Variants of a minibinder against mouse tyrosine--tRNA ligase

The target was the tRNA-binding domain of mouse tyrosine--tRNA ligase: IPSRLDIRVGKILSVEKHPDADSLYVEKIDVGEAEPRTVVSGLVQFVPKEELQDRLVVVLCNLKPQKMRGVDSQGMLLCASVEGVSRQVEPLDPPAGSAPGERVF

The starting design was an 81-residue minibinder: MLEEVIREYRRVSEEFMKLASRLLGVDSENISVVGVGFDYILEAILLDSKSDEEAIELLRRLMSQFRRVIELFEEVLRARQ

Co-folded model of the target and the binder:
Amino acid sequence: IPSRLDIRVGKILSVEKHPDADSLYVEKIDVGEAEPRTVVSGLVQFVPKEELQDRLVVVLCNLKPQKMRGVDSQGMLLCASVEGVSRQVEPLDPPAGSAPGERVF
Amino acid sequence: MLEEVIREYRRVSEEFMKLASRLLGVDSENISVVGVGFDYILEAILLDSKSDEEAIELLRRLMSQFRRVIELFEEVLRARQ
């Protein structure tokens, strides 16, 4: 029986700034389901949207949708930070050769 | 009351991030899984809520979900031993 923890590889199909929140993106992410998930992320200050477009990322899928400033977020982008002189945040990269919808475990 | 709930939300978020970092192998000297999303979710709830009572209810529901995921993280980590 597969693990109940549901963390998948996703591919960001589109990225737009959230209409009502300056720090948030709204992404459409292919996680291997019939329709992409809408995911809201706080990456505007850290990652240009051009660098997110078509990027393979790691998505936690176990959470019920959470409304964020009027947009339901259907997952959580998992990110890493490099602490030190200045704070930097990047989405985690899945293993080389990963495809959307693959479980990360 | 709200301040207490916010402190608990941050504690639960920190535990979530710590376990996620261990699970995903992203726990090194200067790199960890971070909760930029957790801070923005908190901000969104505070801005969108019409009262402290509404914010508390939403934060408690979120923490309940985060705790269930924490349990799943712990189950996977335990099975790897």
């Amino acid at each position: 029986i597969p693990s109940r923890l549901d963390i998948r590889v996703g591919k960001i199909l589109s990225v737009e700034k959230h209409p009502d929140a300056d720090s948030l993106y709204v992404e459409k992410i292919d996680v291997g389901e019939a329709e992409p998930r809408t995911v809201v992320s706080g990456l505007v200050q850290f990652v240009p949207k051009e660098e997110l477009q078509d990027r393979l990322v790691v998505v936690l899928c176990n959470l019920k949708p959470q409304k964020m400033r009027g947009v339901d977020s259907q997952g959580m982008l998992l990110c890493a930070s490099v602490e030190g002189v200045s704070r930097q945040v990047e989405p985690l990269d899945p293993p080389a050769g990963s495809a959307p919808g693959e479980r990360v475990f | 009351m709200l301040e207490e709930v916010i402190r608990e939300y941050r504690r639960v978020s920190e535990e979530f991030m710590k376990l996620a970092s261990r699970l995903l192998g992203v726990d090194s000297e200067n790199i960890s899984v971070v909760g930029v999303g957790f801070d923005y979710i908190l901000e969104a709830i505070l801005l969108d809520s019409k009262s402290d009572e509404e914010a508390i209810e939403l934060l408690r529901r979120l923490m309940s979900q985060f705790r269930r995921v924490i349990e799943l993280f712990e189950e996977v980590l335990r099975a790897r031993q």

The site combined a strand edge, hydrophobic patches and basic loops. The binder's short strand and flanking loops paired with the backbone of target Cys79, Ser81 and Glu83. Its first helix reached target Leu60 and Phe105, its second lay against target Met68 and Arg69, and its third ran from target Lys64 to Arg4 and Leu5. Below, residues belong to the binder unless marked as the target's. All structures and binding outcomes here were computed, not measured.

The first mutant combined Val26 to Trp, Val33 to Tyr and Ala44 to Trp, and was predicted to bind far worse than the start, which remained the incumbent, or best design so far. No reliable pose emerged. Both valines had grazed target Leu92, and Ala44 had sat against target Met68 and Arg69. Perhaps there was too little room for the aromatics, though none could be singled out.

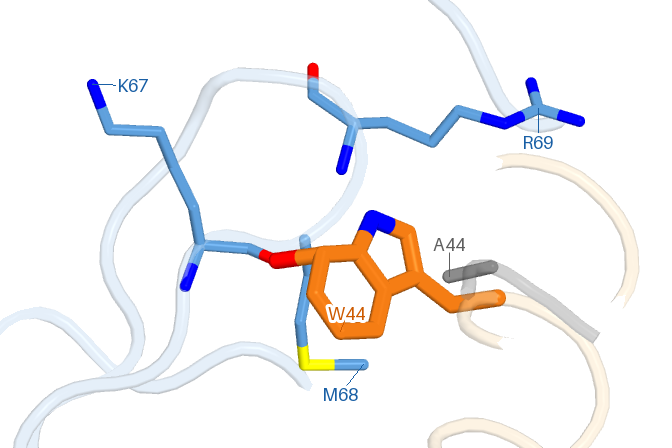
Ala44 to Trp beside target Lys67, Met68 and Arg69, with the old side chain gray, the new one orange and target residues blue. Only one of the repeated predictions is pictured each time, with dashes for its possible hydrogen bonds; the text counts only contacts that most of the models share.

When Asn30 to Arg was made alone, predicted binding went down. This loop position kept its backbone hydrogen bond to target Glu83. Elsewhere, Tyr40 exchanged partners, Phe16 left target Met76 and Ala44 left target Arg69, but nothing local explained the decline.

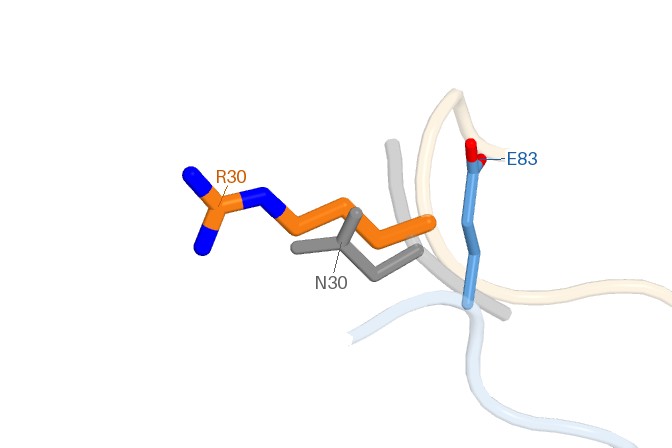
Asn30 to Arg beside target Glu83.

Three changes were made together: Asp48 to Val, Leu72 to Phe and Val76 to Tyr. The predicted outcome was a steep decline, with no dependable placement of the binder. Asp48 had held target Arg69 by a salt bridge and a hydrogen bond to its backbone, neither of which a valine side chain can supply. The new rings may also have crowded target Leu5, where both smaller residues had packed.

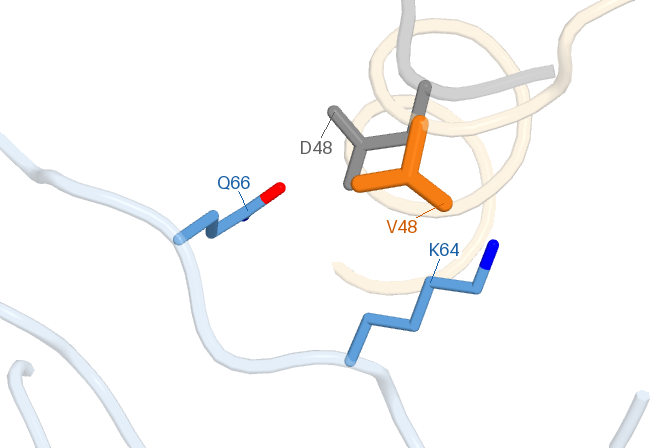
Asp48 to Val with target Lys64 and Gln66, the old binder laid onto the new pose.

Against the incumbent, Ala44 to Gln with Val76 to Ile was predicted to be far worse, again without a trustworthy pose. Both larger replacements for Ala44 had now accompanied a collapse, suggesting tight space beside target Met68 and Arg69, although neither was tested alone.

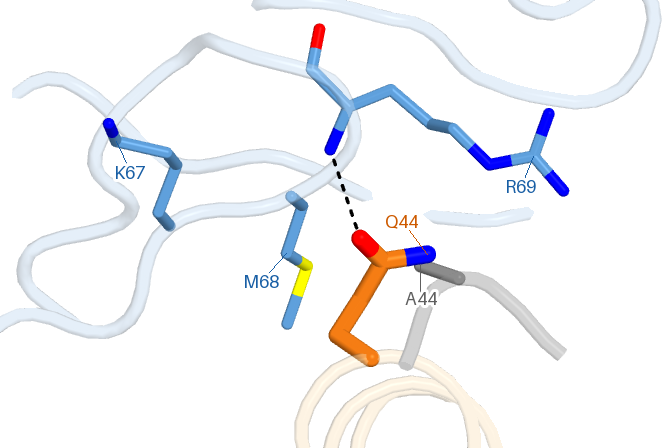
Ala44 to Gln beside target Lys67, Met68 and Arg69.

With Leu47 to Trp, Gln65 to Glu and Glu75 to Tyr, modelled binding fell. Position 65, in the third helix, traded a hydrogen bond to the backbone of target Lys64 for a salt bridge with that lysine, while position 75 lost its bridge to target Arg4. Trp47 still lay against target Arg69, but Asp48 lost its bridge there. The polar losses plausibly outweighed the gains.

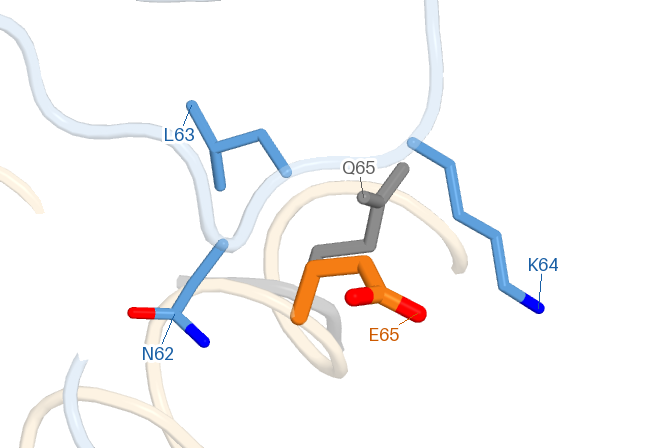
Gln65 to Glu beside target Asn62, Leu63 and Lys64.

A single change was made in the first helix: Leu23 to Val. The predicted result was a slight improvement, and this mutant became the incumbent. The shorter side chain still reached target Phe105, while Val76 came away from target Leu5. The contacts offered no clear reason for the small gain.

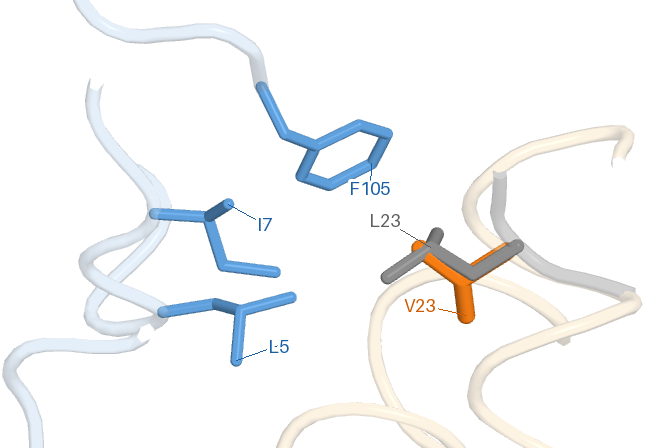
Leu23 to Val with target Leu5, Ile7 and Phe105.

Compared with that incumbent, Asn30 to Glu, Tyr40 to Ala and Ile41 to Met were together predicted to be worse. The pose shifted, Glu30 and Ser32 lost their backbone pairing with target Glu83 and Ser81, and Phe16 left target Leu60 and Met76. Ala40 and Met41 still found packing partners. Repulsion between Glu30 and target Glu83 may have disturbed the strand.

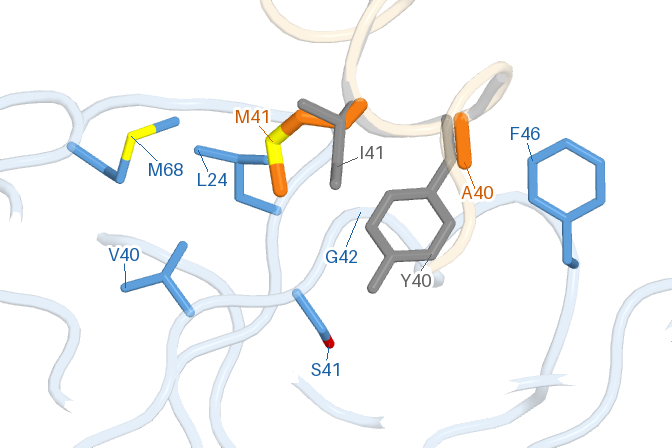
Tyr40 to Ala and Ile41 to Met near target Ser41, Gly42, Phe46 and Met68, the old binder laid onto the new pose.

When Val34 to Ser and Phe66 to Leu were made, predicted binding rose sharply, and both were carried forward. Ser34, just past the strand, kept the backbone bond to target Cys79 and packed against target Ala80, where valine had met target Ser81. Leu66 stayed on target Leu63 but no longer reached target Met76. Smaller side chains may have let the binder seat more comfortably, though the credit could not be divided. The gain came despite loss of the bridge from Glu75 to target Arg4.

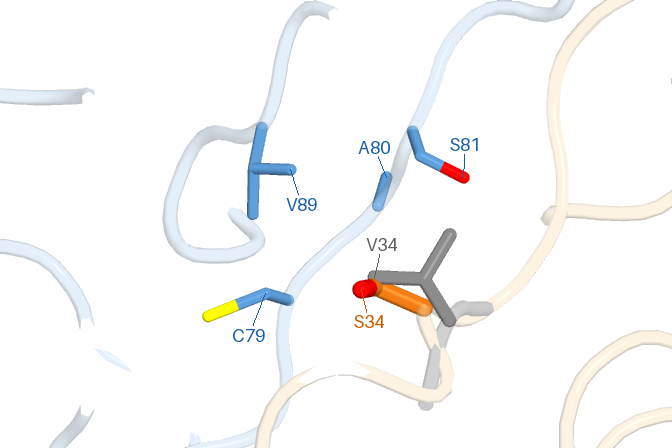
Val34 to Ser with target Cys79, Ala80, Ser81 and Val89.

The strand itself took two changes: Ser32 to Asn and Val33 to Ile. The computed outcome was a decline. Backbone pairing with target Ser81 survived and Ile33 reached target Leu92, but Ser34, Leu66 and Val69 lost target Ala80, Leu63 and Asn62, respectively. Extra bulk on the strand may have spoiled the fit elsewhere.

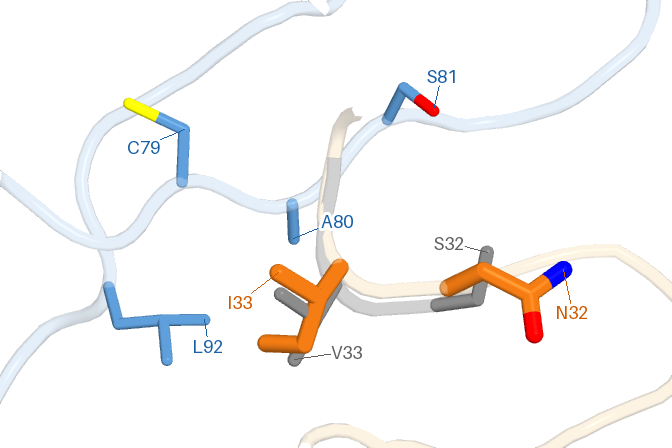
Ser32 to Asn and Val33 to Ile with target Cys79, Ala80, Ser81 and Leu92.

Set against the incumbent, the mutant with Asn30 to Arg, Ile31 to Thr and Leu58 to Arg was predicted to be better, and replaced it. Positions 30 and 31 touched the target much as before. In the third helix, Leu58 had lacked a steady partner, whereas the longer Arg58 donated a hydrogen bond to the backbone of target Lys67. That bond was a plausible contributor, particularly as Arg30 alone had fared worse earlier, but it was never isolated.

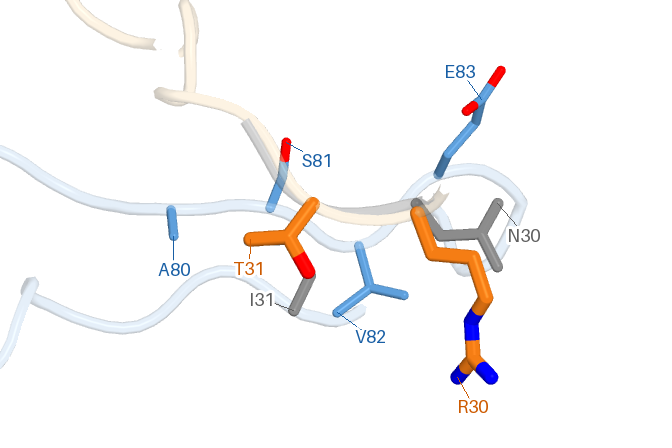
Asn30 to Arg and Ile31 to Thr along target Ala80, Ser81, Val82 and Glu83.

With Arg68 to Ser, predicted binding stayed about level, and the incumbent stood. The arginine, in the third helix, had only brushed target Ser3, and serine made no lasting contact. A salt bridge appeared between Arg30 and target Glu83 without evident benefit.

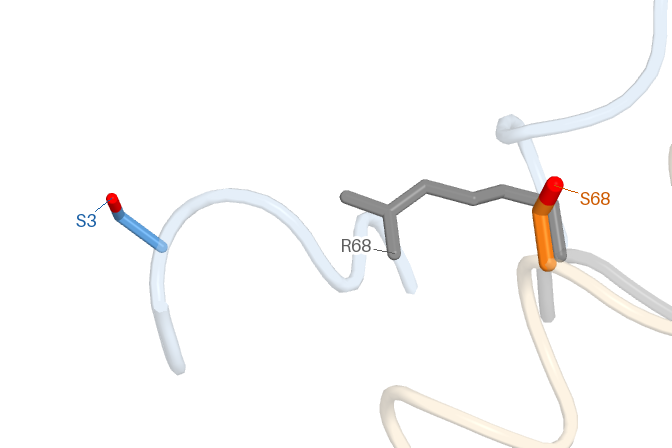
Arg68 to Ser near target Ser3.

The same position took another change: Arg68 to Leu. The predicted outcome was essentially unchanged, and arginine was kept. Leucine also found no steady partner, so with charged, polar and hydrophobic residues faring alike, this position looked peripheral.

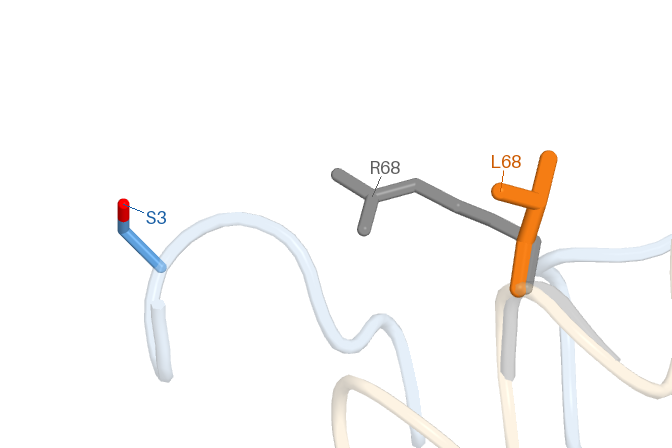
Arg68 to Leu near target Ser3.

Relative to the incumbent, Tyr40 to Phe with Leu72 to Thr was predicted to be worse. Phe40 preserved the packing against target Ser23, Leu24 and Gly42. Thr72 kept target Leu5 but exchanged target Arg4 for Pro2, and Val69 left target Asn62. Suspicion fell more on threonine, which is smaller, more polar and less suited to a helix than leucine, though the changes were not separated.

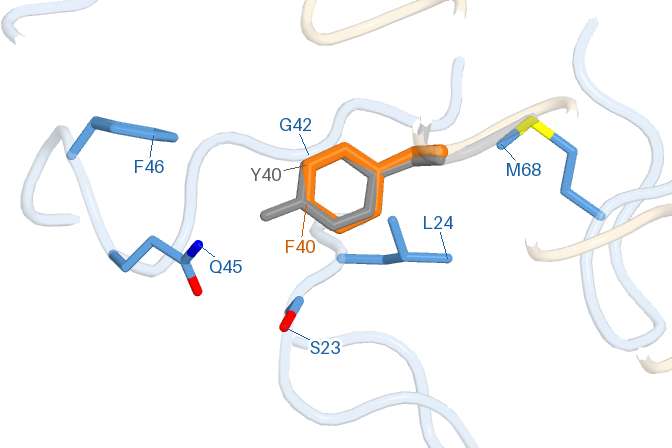
Tyr40 to Phe with target Ser23, Leu24, Gly42 and their neighbours.

When Leu47 to Glu was made in the second helix, modelled binding hardly moved, and the incumbent stayed. Glutamate kept the packing against target Arg69 and added a salt bridge. With Asp48 already pairing with that arginine, a second carboxylate may have had little to offer.

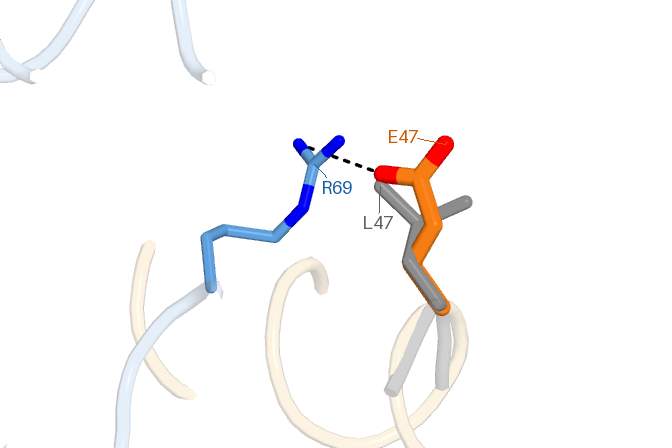
Leu47 to Glu beside target Arg69.

Two changes were combined: Asp48 to Val and Leu66 to Tyr. The predicted result was a large decline. Val48 lost every interaction with target Arg69, and Ala44 came off that residue too, while Tyr66 still touched target Leu63. Both mutants carrying Val48 had fared far worse, pointing to the aspartate as an anchor, although renewed bulk at position 66 could also have cost something.

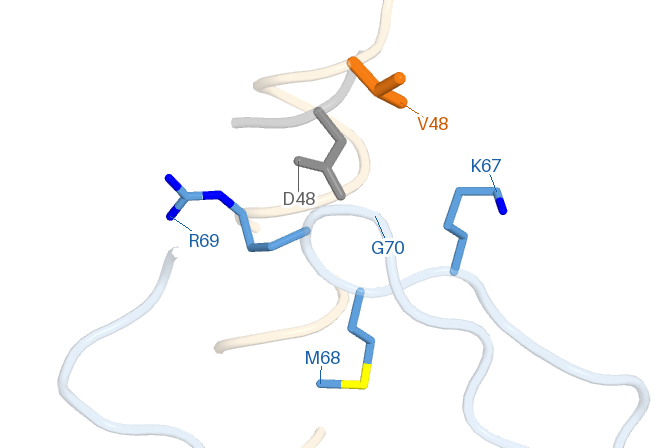
Asp48 to Val with target Lys67, Met68, Arg69 and Gly70.

Against the incumbent, Tyr40 to Ala, Ile41 to Met and Leu47 to Glu were together predicted to be better, and all were kept. Ala40 only skimmed the surface the ring had covered, but Met41 spanned target Met68 and Met76, and Val36 gained target Gly42, Cys79 and Val89. Glu47 rested on target Arg69 without a salt bridge. Removing the ring and adding a flexible methionine may have let the second helix settle closer. The same pair had appeared in a losing mutant with Glu30, so that glutamate or the older background probably accounted for the difference.

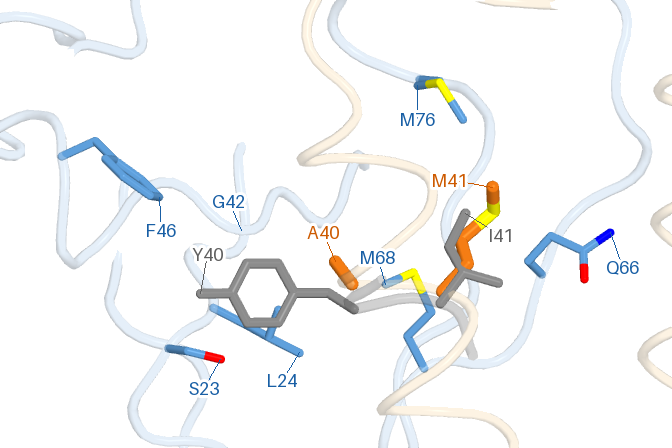
Tyr40 to Ala and Ile41 to Met with target Leu24, Gly42, Met68 and Met76.

That mutant was the best overall, with predicted binding far better than the start: MLEEVIREYRRVSEEFMKLASRVLGVDSERTSVSGVGFDAMLEAILEDSKSDEEAIERLRRLMSQLRRVIELFEEVLRARQ

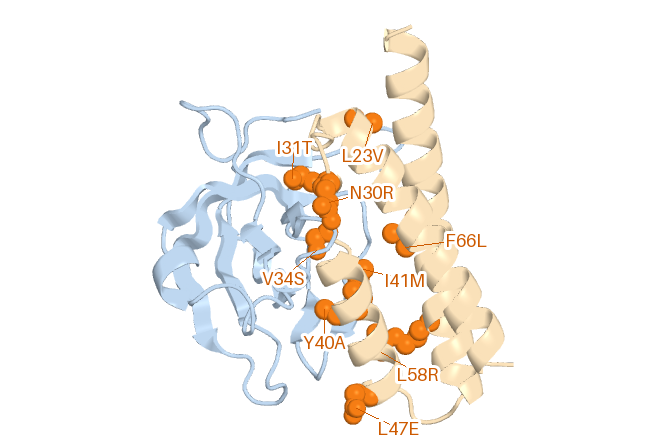
The whole final complex, with the target pale blue, the binder pale orange and side chains that differ from the start as orange spheres.

For this target, the predictions favored backbone pairing from binder positions 30, 32 and 34 to target Glu83, Ser81 and Cys79, with compact side chains at 32 to 34. In the second helix they favored Val36, Phe38 and Met41 for hydrophobic packing, alanines at 40 and 44, and Asp48 to hold target Arg69. Arg58 and Gln65 supplied hydrogen bonds to the backbone of target Lys67 and Lys64. Nonpolar residues completed the interface: Phe16 on target Leu60, Leu66 on target Leu63, Leu72 and Phe73 around target Leu5, and Val23, Leu24 and Val76 around target Phe105.

The predictions argued against losing the carboxylate at 48, enlarging 44 or the strand residues, and placing an acid at 30, an aromatic at 66 or a small polar residue at 72, though these warnings all rested on combined changes. Extra salt bridges brought no evident gain. What the models favored was a close, uncrowded fit that preserved the backbone hydrogen bonds and the grip on target Arg69.